Nanobody design review: polyhydroxyalkanoic acid system protein

The target is a polyhydroxyalkanoic acid system protein from Betaproteobacteria.

Target sequence: MFRNLRRTRCKPGGTVSHISIKRPHHTTQTEARKVADKVAAKLGKDYDLRSEWEGEVLSFTRSGVNGTLTVTAKELQIDIKLGLLMAAFKGPIQGAIENNLEQLIKPAVATKKPAAKARK

Starting binder, a nanobody, with each chain numbered sequentially: QVQLQESGGGLVQAGGSLRLSCAASERLFSYAVWGWFRQGPGKEREFAAAIVWSSGSTYYADSVKGRFTISRDNDKNTVYLQMNSLKPDDTAVYYCAAEEYDGADIYNVENARLYWGQGTQVTVSS

Backbone model:
Amino acid sequence: MFRNLRRTRCKPGGTVSHISIKRPHHTTQTEARKVADKVAAKLGKDYDLRSEWEGEVLSFTRSGVNGTLTVTAKELQIDIKLGLLMAAFKGPIQGAIENNLEQLIKPAVATKKPAAKARK
Amino acid sequence: QVQLQESGGGLVQAGGSLRLSCAASERLFSYAVWGWFRQGPGKEREFAAAIVWSSGSTYYADSVKGRFTISRDNDKNTVYLQMNSLKPDDTAVYYCAAEEYDGADIYNVENARLYWGQGTQVTVSS
């Protein structure tokens, strides 16, 4: 909806977009927290999001963006709210999060075996 | 209070280029997000491009990616939209927008100040 410069700000709900991702993890909470830190680092680098831990919750903030990543024993849950113009980055932000979660949770190669190498 | 003024629209043949400008009447906070939206005949308004002023990060709609470039001039309170390889489907009114947040309440996206320009017509003839 277009707005004149003389009008007040948009009403709630018309200008807020959401990213909601829930991903089970089959690792320790400590390893899941490391994954969360890598997601935060990527978002900080690409979107200037400041992040801060408080307990199991990692908060993300900047102008027009407010979100959290919660780490529990069983899952990672990410919820991000975006203002009207930052909604333009919804797809790229969601894709970056999902890509980093897959790469860090699902190793590219099978597990190592002690005898997997050719040894005499 | 803050006013956005677009310029640079007009009539151009397919394959041509135009550069749109959007100047703010006063400086916005560096964390403001600026962008361009467009509305074609009989269509809903759609996002075209955005730039985060502080970081310079940009994003484009798939329909314009590779052809349009958004940029900023810090010294002039101005963003630009360079539009190349224009197609008839790019015909629209192009609106500049900026979203600015209270520094003490940047976590509340619902309280953002949203500024719109009045729009500039771009017409691409085949």
């Amino acid at each position: 909806m277009f707005r004149n410069l003389r009008r007040t700000r948009c009403k709630p709900g018309g200008t807020v977009s959401h990213i909601s991702i829930k991903r089970p993890h089959h690792t320790t909470q400590t390893e899941a927290r490391k994954v969360a830190d890598k997601v935060a680092a990527k978002l900080g680098k690409d979107y200037d999001l400041r992040s801060e831990w408080e307990g199991e919750v990692l908060s993300f903030t900047r102008s027009g963006v407010n979100g959290t990543l919660t780490v529990t024993a069983k899952e990672l849950q990410i919820d991000i709210k975006l203002g009207l113009l930052m909604a333009a980055f919804k797809g790229p932000i969601q894709g970056a999060i999902e890509n980093n979660l897959e790469q860090l949770i699902k190793p590219a190669v099978a597990t190592k075996k002690p005898a997997a190498k050719a040894r005499k | 209070q803050v006013q956005l003024q677009e310029s640079g629209g007009g009539l151009v043949q397919a394959g041509g280029s135009l550069r749109l400008s959007c100047a703010a009447s006063e400086r916005l906070f560096s964390y403001a997000v600026w962008g361009w939206f467009r509305q074609g005949p009989g269509k809903e308004r759609e996002f075209a491009a955005a730039i985060v002023w502080s970081s310079g990060s940009t994003y484009y709609a798939d329909s314009v990616k590779g052809r349009f470039t958004i940029s900023r001039d810090n010294d002039k309170n101005t963003v630009y939209l360079q539009m190349n390889s224009l197609k008839p489907d790019d015909t629209a009114v192009y609106y500049c927008a900026a979203e600015e947040y209270d520094g003490a309440d940047i976590y509340n996206v619902e309280n953002a100040r949203l500024y719109w320009g009045q729009g500039t017509q771009v017409t691409v003839s085949s």

Structures and outcomes here are all computed; every change in binding is a prediction, and none has been measured.

Trial 1. The mutation is E99V, in CDR3 of the binder. Once the E99V variant is considered, binding to the target is expected to decrease by a large margin relative to the parent, the best design so far. In the parent, Glu99 packs against the target's Gly83, Leu84 and Leu85, and its side chain hydrogen-bonds to the backbone of both leucines. The variant's own contacts cannot be placed with confidence. A likely reason for the drop is that valine, uncharged and nonpolar, cannot make those hydrogen bonds. The parent stays as it is.

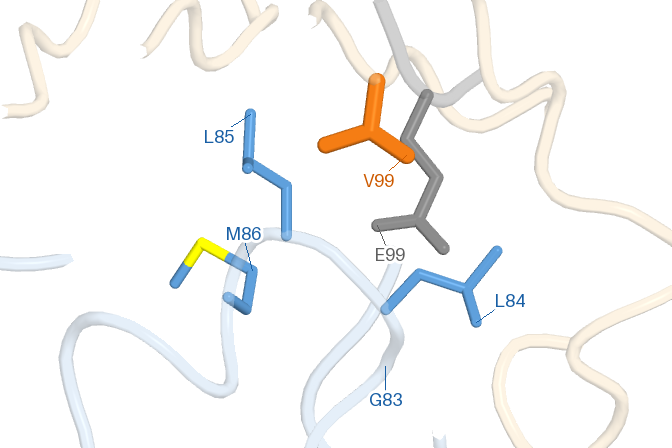
E99V in close-up, with the old side chain gray, the new one orange and target residues Gly83, Leu84, Leu85 and Met86 blue. Dashes in these pictures mark polar contacts in a single prediction; the description keeps to bonds found in a majority of the models.

Trial 2. The mutation is E99T, at the same CDR3 position. Assessed as a prediction, the E99T binder underperforms the parent, though the loss is not rated as large as that of E99V. Glu99 again starts with its packing on target Gly83, Leu84 and Leu85 and its two hydrogen bonds to the leucine backbone. No dependable contacts are available for Thr99. Threonine is polar but shorter than glutamate and carries no charge, so it probably replaces the lost interactions poorly. The mutation is not carried forward.

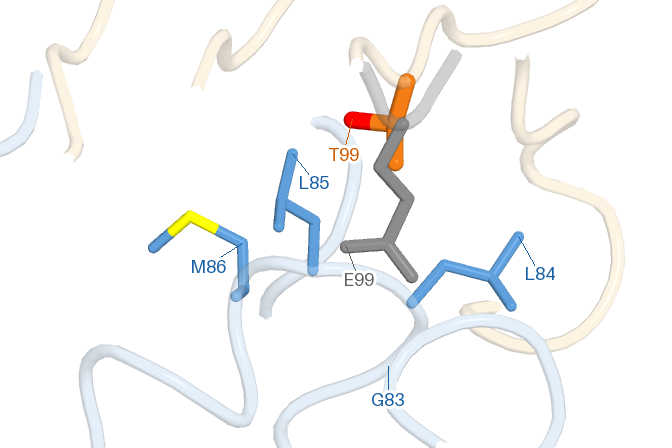
E99T in close-up, with target residues Gly83, Leu84, Leu85 and Met86.

Trial 3. The mutation is T58V, in CDR2. In terms of predicted binding, T58V is neither a gain nor a loss relative to the parent. Thr58 only grazes the target's Phe89, and Val58 keeps no steady contact with the target at all. The two side chains are similar in size, and the position seems to sit at the margin of the interface, so exchanging a hydroxyl for a methyl probably has little to act on. The parent is kept.

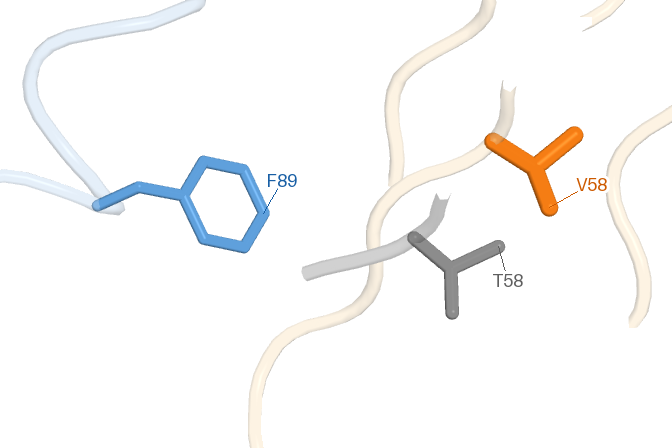
T58V in close-up, with target residue Phe89.

Trial 4. Three mutations come together: Y31F and G35P in CDR1, and E110P in CDR3. Once this variant is considered, binding is expected to decrease relative to the parent. All three parent residues have only slight contact with the target: Tyr31 with Ser63, Gly35 with Leu85, and Glu110 with Val16. The variant's contacts are too uncertain to read. Proline restricts the backbone, so two new prolines may disturb the loops that carry better-placed residues, but the trial cannot say which mutation does the harm. The parent is unchanged.

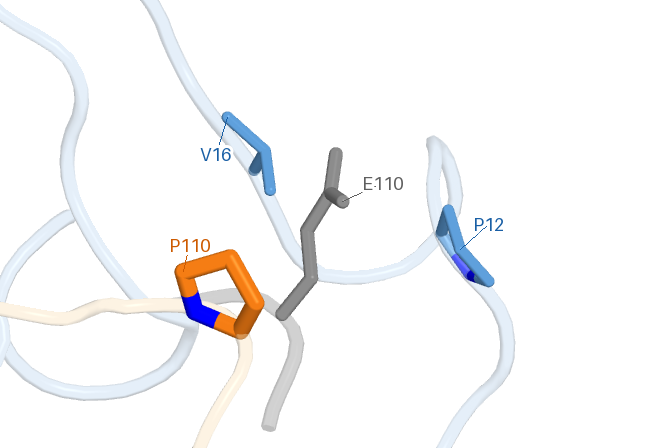
E110P in close-up, the variant laid onto the earlier design's pose, with target residues Pro12 and Val16.

Trial 5. The mutations are G35F in CDR1 with E99L and Y101Q in CDR3. Assessed together, they give a binder predicted to underperform the parent by a wide margin. Before the change, Gly35 lightly touches target Leu85, Glu99 holds the Leu84 and Leu85 backbone through its side chain, and Tyr101 packs on Ser63 and Gly64. Where the new side chains settle is not reliably modelled. Leucine, like valine at position 99, cannot hydrogen-bond through its side chain, which may contribute; the shares of the other two mutations remain unknown. None is kept.

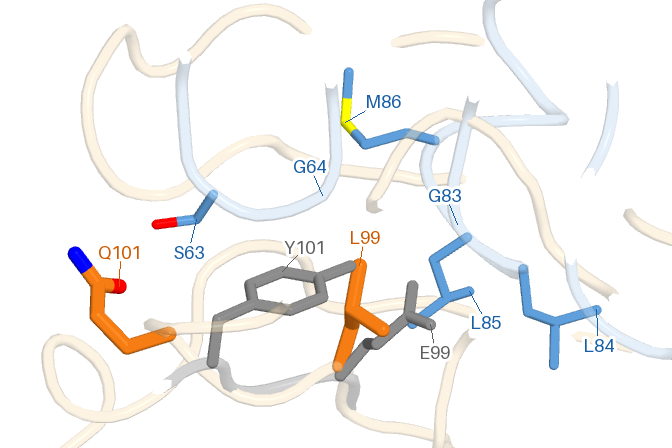
E99L and Y101Q in close-up, the variant laid onto the earlier design's pose, with target residues Ser63, Gly64, Gly83, Leu84, Leu85 and Met86.

Trial 6. The mutation is Y59Q, in CDR2. In terms of predicted binding, Y59Q is an improvement over the parent. Tyr59 packs on the target's helical residues Ala88, Phe89 and Pro92, and Gln59 packs on the same three, so the local contacts do not explain the gain. The binder's pose shifts, however. Tyr31 now packs on Ser63, the Ser55 side chain hydrogen-bonds to the Asp46 backbone, and Tyr101 does the same to the Gly64 backbone, while Glu99 loses its packing on Leu84 and Val109 its packing on Val16. The added polar contacts may account for the improvement. Y59Q is carried forward into the new parent.

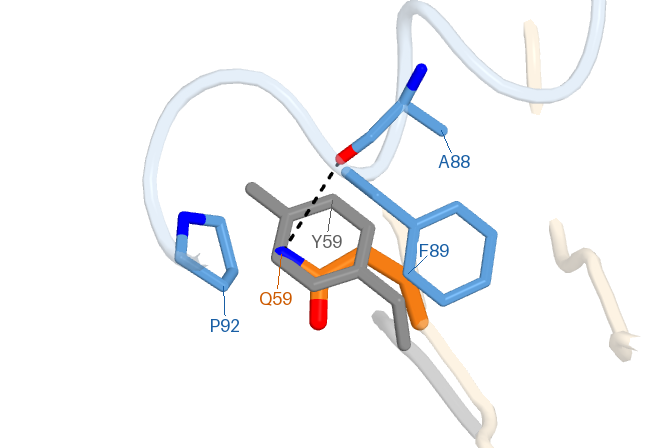
Y59Q in close-up, with target residues Ala88, Phe89 and Pro92.

Trial 7. The mutation is R113Y, late in CDR3. Once the R113Y variant is considered, binding is expected to decrease strongly relative to the parent. Arg113 packs on the target's Cys10, in a loop near the start of the chain. For Tyr113 there is no trustworthy placement. The swap removes a positive charge and adds an aromatic ring, but one packing contact is too little to explain so large a predicted loss. The parent keeps Arg113.

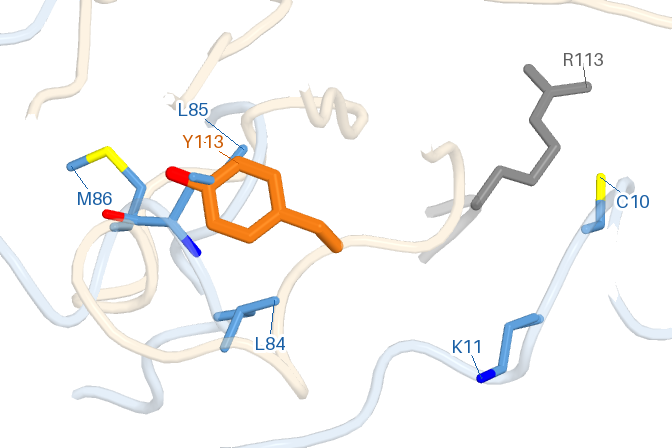
R113Y in close-up, the variant laid onto the earlier design's pose, with target residues Cys10, Lys11, Leu84, Leu85 and Met86.

Trial 8. The mutations are A97F and V109Y, both in CDR3. Assessed as a pair, they give a binder predicted to underperform the parent. Ala97 lightly touches target Leu85, and Phe97 packs on it more fully. Val109 starts with much more: packing on Gly14, Thr15, Val65, Asn66 and Lys81, plus backbone hydrogen bonds to Gly14 and Asn66. Tyr109 is left with faint contact to Gly14 and Val16, and the pose shifts. The bulkier tyrosine probably does not fit where valine did, although the pair is not separated. Neither mutation is kept.

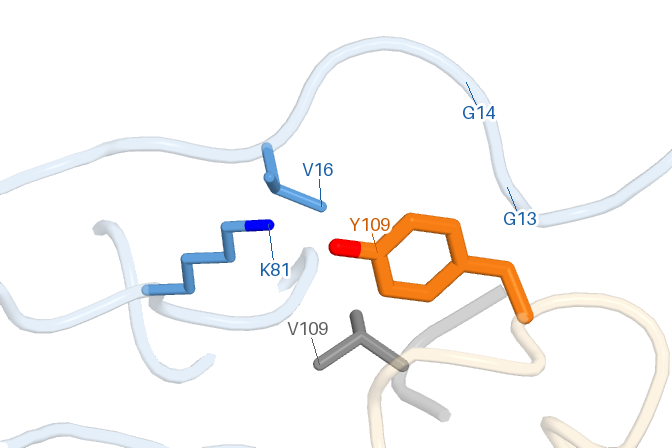
V109Y in close-up, the old binder laid onto the new pose, with target residues Gly13, Gly14, Val16 and Lys81.

Trial 9. The mutations are E100D, R113Y and L114Y, all in CDR3. In terms of predicted binding, this combination is a large step backward from the parent. Glu100 has only a light touch on target Ser63, Arg113 packs on Cys10, and Leu114 packs on Leu84. The model gives no reliable contacts for the replacements. R113Y also lowers predicted binding greatly when made alone, so it may weigh here too, but the effects of E100D and L114Y cannot be told apart. The parent stands.

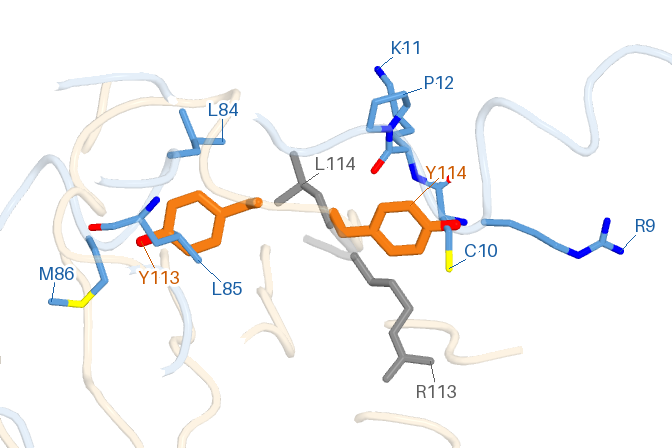
R113Y and L114Y in close-up, the variant laid onto the earlier design's pose, with target residues Arg9, Cys10, Lys11, Pro12, Leu84, Leu85 and Met86.

Trial 10. The mutations are S54N in CDR2 with R113K and L114Q in CDR3. Once this variant is considered, binding is expected to stay level with the parent. Ser54 hydrogen-bonds to target Asp48; Asn54 keeps that bond and adds packing on the same residue. Lys113 loses the contact Arg113 has with Cys10, while Gln114 still packs on Leu84 as Leu114 does. Small gains and losses plausibly cancel, since most of the polar and packing contacts survive. The parent is retained.

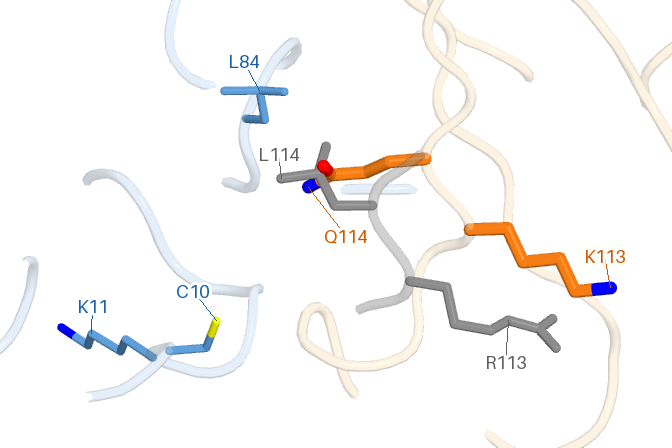
R113K and L114Q in close-up, with target residues Cys10, Lys11 and Leu84.

Trial 11. The mutations are S55G in CDR2 and Y107G in CDR3. Assessed together, they give a binder predicted to perform like the parent. Gly55 has no side chain to make the hydrogen bond that Ser55 makes to the Asp46 backbone. Tyr107 packs on target Thr61; Gly107 loses that packing, but its backbone hydrogen-bonds to Asn66. Val109 gives up its own backbone bond to Asn66, and Tyr101 gains a side-chain bond to the Arg62 backbone. These exchanges may roughly balance. Neither glycine is carried forward.

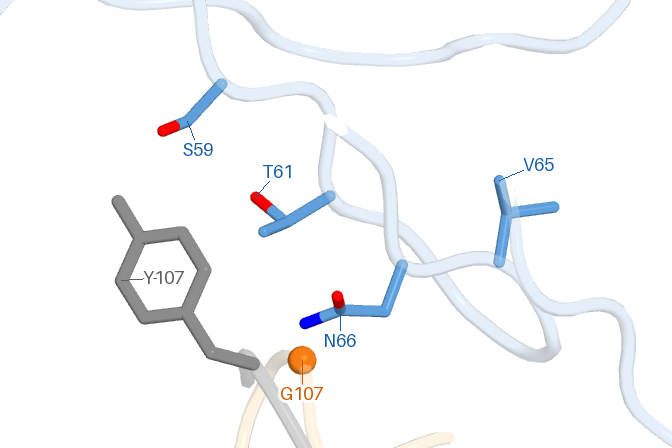
Y107G in close-up, with target residues Ser59, Thr61, Val65 and Asn66.

Trial 12. The mutations are Y31W in CDR1 and E110W in CDR3. In terms of predicted binding, this pair is neither a gain nor a loss relative to the parent. Tyr31 packs on target Ser63, whereas Trp31 packs on Asp48 and hydrogen-bonds through its backbone to Arg62. Glu110 gives up packing on Gly14 and a hydrogen bond to Thr15, and Trp110 packs on Pro12 instead. The pose shifts, and Glu99 loses its bonds to the Leu84 and Leu85 backbone. New aromatic packing may offset the lost polar contacts. The parent remains.

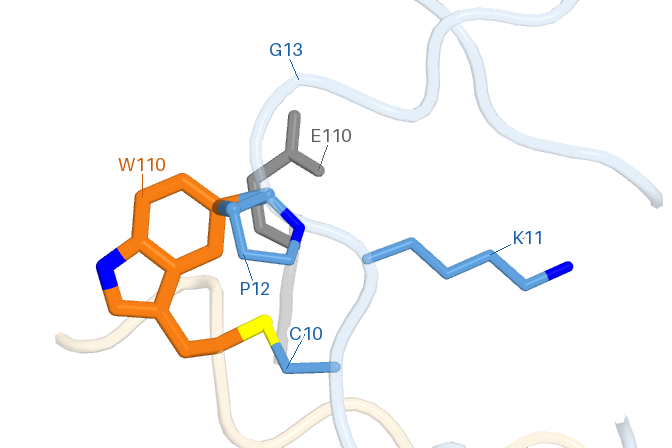
E110W in close-up, the old binder laid onto the new pose, with target residues Cys10, Lys11, Pro12 and Gly13.

Trial 13. The mutations are A32N in CDR1, S55N in CDR2 and I106Q in CDR3. Once this variant is considered, binding is expected to decrease relative to the parent. Ala32 has a slight contact with target Ser63, Ser55 hydrogen-bonds to the Asp46 backbone, and Ile106 packs on Thr61. None of the three replacements holds a steady contact. Bonds from Ser54 to Asp48 and from Tyr101 to the Gly64 backbone also disappear, despite some new packing by Glu99, Val109 and Glu110. The loss of polar contacts is a plausible cause, with no single mutation identified. The parent is unchanged.

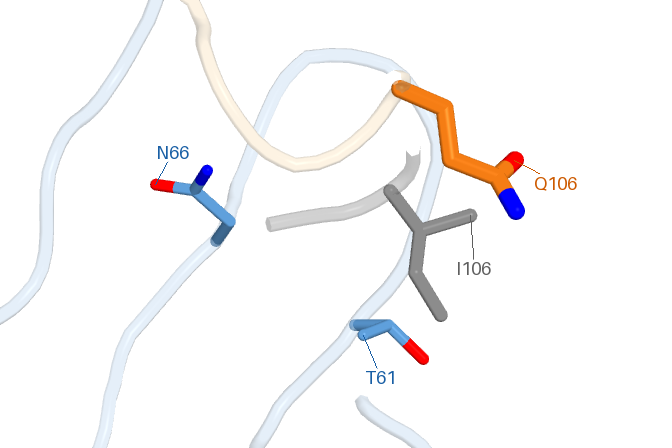
I106Q in close-up, with target residues Thr61 and Asn66.

Trial 14. The mutations are Y31K in CDR1 with R113Y and L114Y in CDR3. Assessed together, they give a binder predicted to outperform the parent by a large margin. Lys31 leaves Ser63 to pack on target Asp48, and its backbone hydrogen-bonds to Arg62. Tyr113 packs on Cys10 and Lys11. Tyr114 keeps Leu114's contact with Leu84, adds Pro12 and Leu85, and hydrogen-bonds through its side chain to the Leu84 backbone. The pose shifts, and Glu99 trades its bond to the Leu84 backbone for a salt bridge with Arg62. Opposite charges and wider aromatic packing probably help. R113Y fares badly alone and in trial 9, so its value appears to depend on its partners. All three mutations enter the new parent.

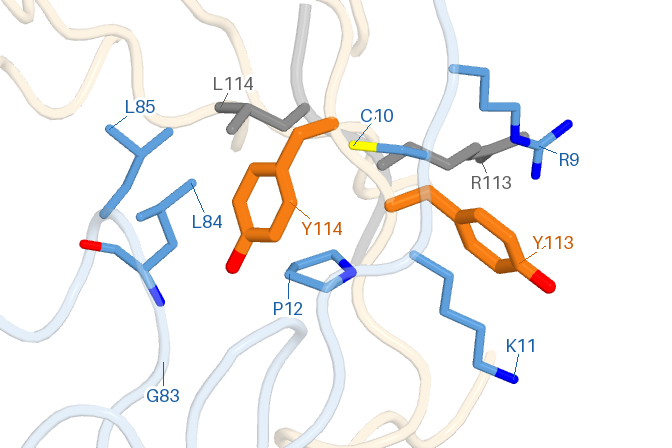
R113Y and L114Y in close-up, with target residues Arg9, Cys10, Lys11, Pro12, Gly83, Leu84 and Leu85.

Trial 15. The mutations are V52L in CDR2 and N108D in CDR3. In terms of predicted binding, this pair is an improvement over the parent. Val52 packs on target Tyr47 and Phe89, and the larger, still nonpolar Leu52 packs on both as well. Asn108 packs on Asn66; Asp108 does too, and its backbone now pairs with that of Gly64. Tyr101 gains a hydrogen bond to Asp48, while Ser54 and Ser55 lose theirs to Asp48 and the Asp46 backbone. Fuller nonpolar contact from leucine may help, but the two mutations are not separated. Both are carried into the new parent.

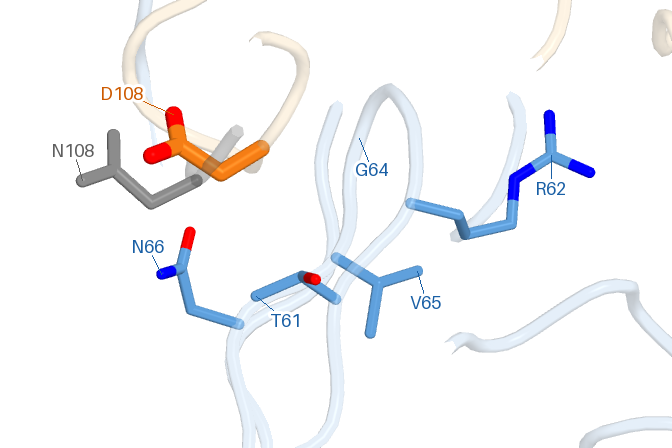
N108D in close-up, with target residues Thr61, Arg62, Gly64, Val65 and Asn66.

Trial 16. The mutations are Q59Y in CDR2 with Y113F and Y114D in CDR3. Once this variant is considered, binding is expected to decrease greatly relative to the parent. Tyr59 keeps Phe89 and Pro92 but not Ala88. Tyr113 packs on target Arg9 and Pro12, whereas Phe113 has no steady contact. Tyr114 packs on Cys10, Leu84 and Leu85 and bonds to the Leu84 backbone; Asp114 packs only on Pro12. The pose shifts, and the salt bridges from Glu99 to Arg62 and Glu100 to Arg9 are lost. Replacing an aromatic ring with a small charged group beside the leucines is a likely contributor, though the three changes are confounded. The parent is kept.

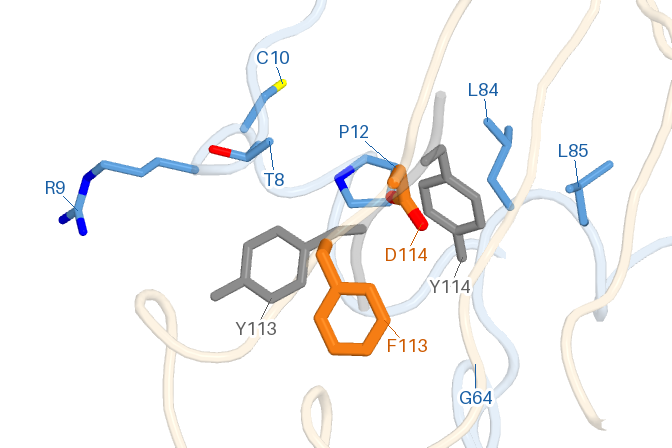
Y113F and Y114D in close-up, with target residues Thr8, Arg9, Cys10, Pro12, Gly64, Leu84 and Leu85.

Trial 17. The mutations are Q59L in CDR2 with A97I and E99Q in CDR3. Assessed together, they give a binder predicted to underperform the parent by a large margin. Leu59 packs on the same target residues as Gln59: Ala88, Phe89 and Pro92. Ile97 packs on Leu85, which Ala97 only brushes. Gln99 packs on Ser63, but the salt bridge from Glu99 to Arg62 is gone, as is the one from Glu100 to Arg9. Glutamine has no charge to pair with arginine, which probably matters, although the other mutations may also contribute. The parent stands.

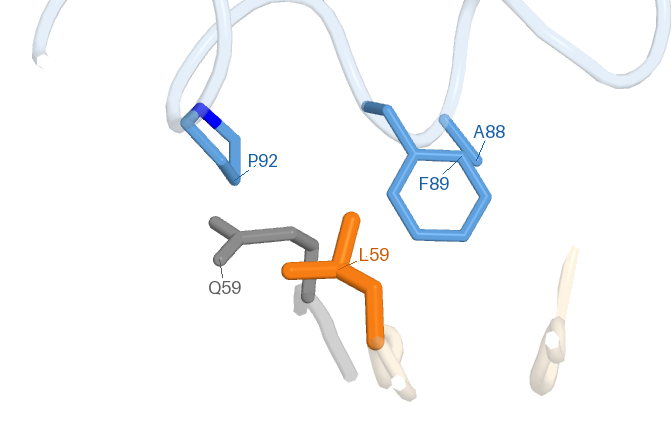
Q59L in close-up, with target residues Ala88, Phe89 and Pro92.

The best design overall is the parent from trial 15, carrying Y31K, V52L, Y59Q, N108D, R113Y and L114Y. It is predicted to bind far better than the starting nanobody.

Final binder sequence: QVQLQESGGGLVQAGGSLRLSCAASERLFSKAVWGWFRQGPGKEREFAAAILWSSGSTQYADSVKGRFTISRDNDKNTVYLQMNSLKPDDTAVYYCAAEEYDGADIYDVENAYYYWGQGTQVTVSS

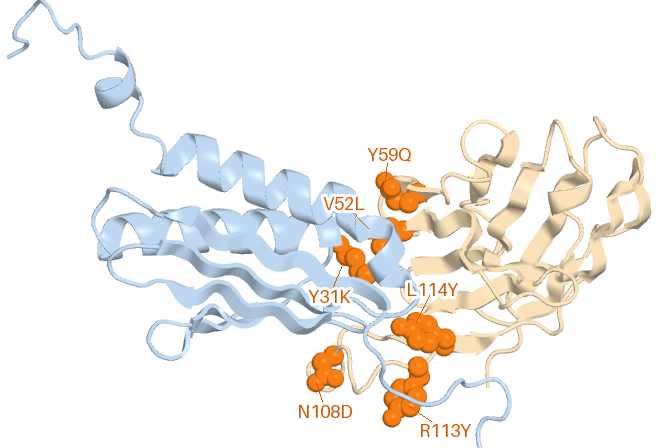
The whole final complex, target pale blue and binder pale orange, with the side chains that differ from the start as orange spheres.

What this target wants, as far as the predictions show, is a nonpolar center ringed by charged and polar contacts. The center is the target's Leu84, Leu85, Ala88 and Phe89, met by Val33, Phe37, Phe47 and Trp116 of the binder, none of which is tested here. At position 52 a nonpolar side chain is favored, with leucine part of a winning pair. At 59, glutamine beats tyrosine on its own; tyrosine and leucine there appear only in losing combinations.

Position 99 calls for glutamate. Valine and threonine each lower predicted binding alone, and leucine and glutamine occur in variants that fall far behind. In the best design Glu99 faces Arg62 and Glu100 faces Arg9, so acidic side chains suit this edge of the target. Lysine at 31, near Asp48, fits the same logic of opposite charges, though it is tried only alongside other mutations.

Tyrosines at 113 and 114 are favored together with Lys31, not as a general rule, since R113Y alone is predicted to be harmful. Position 109 seems to prefer a compact valine, and position 58 tolerates valine in place of threonine. The predictions advise against removing the charge at 99, and they give reason for caution about bulk at 109, proline at 35 or 110, and aspartate at 114, where combined mutations leave the blame unsettled.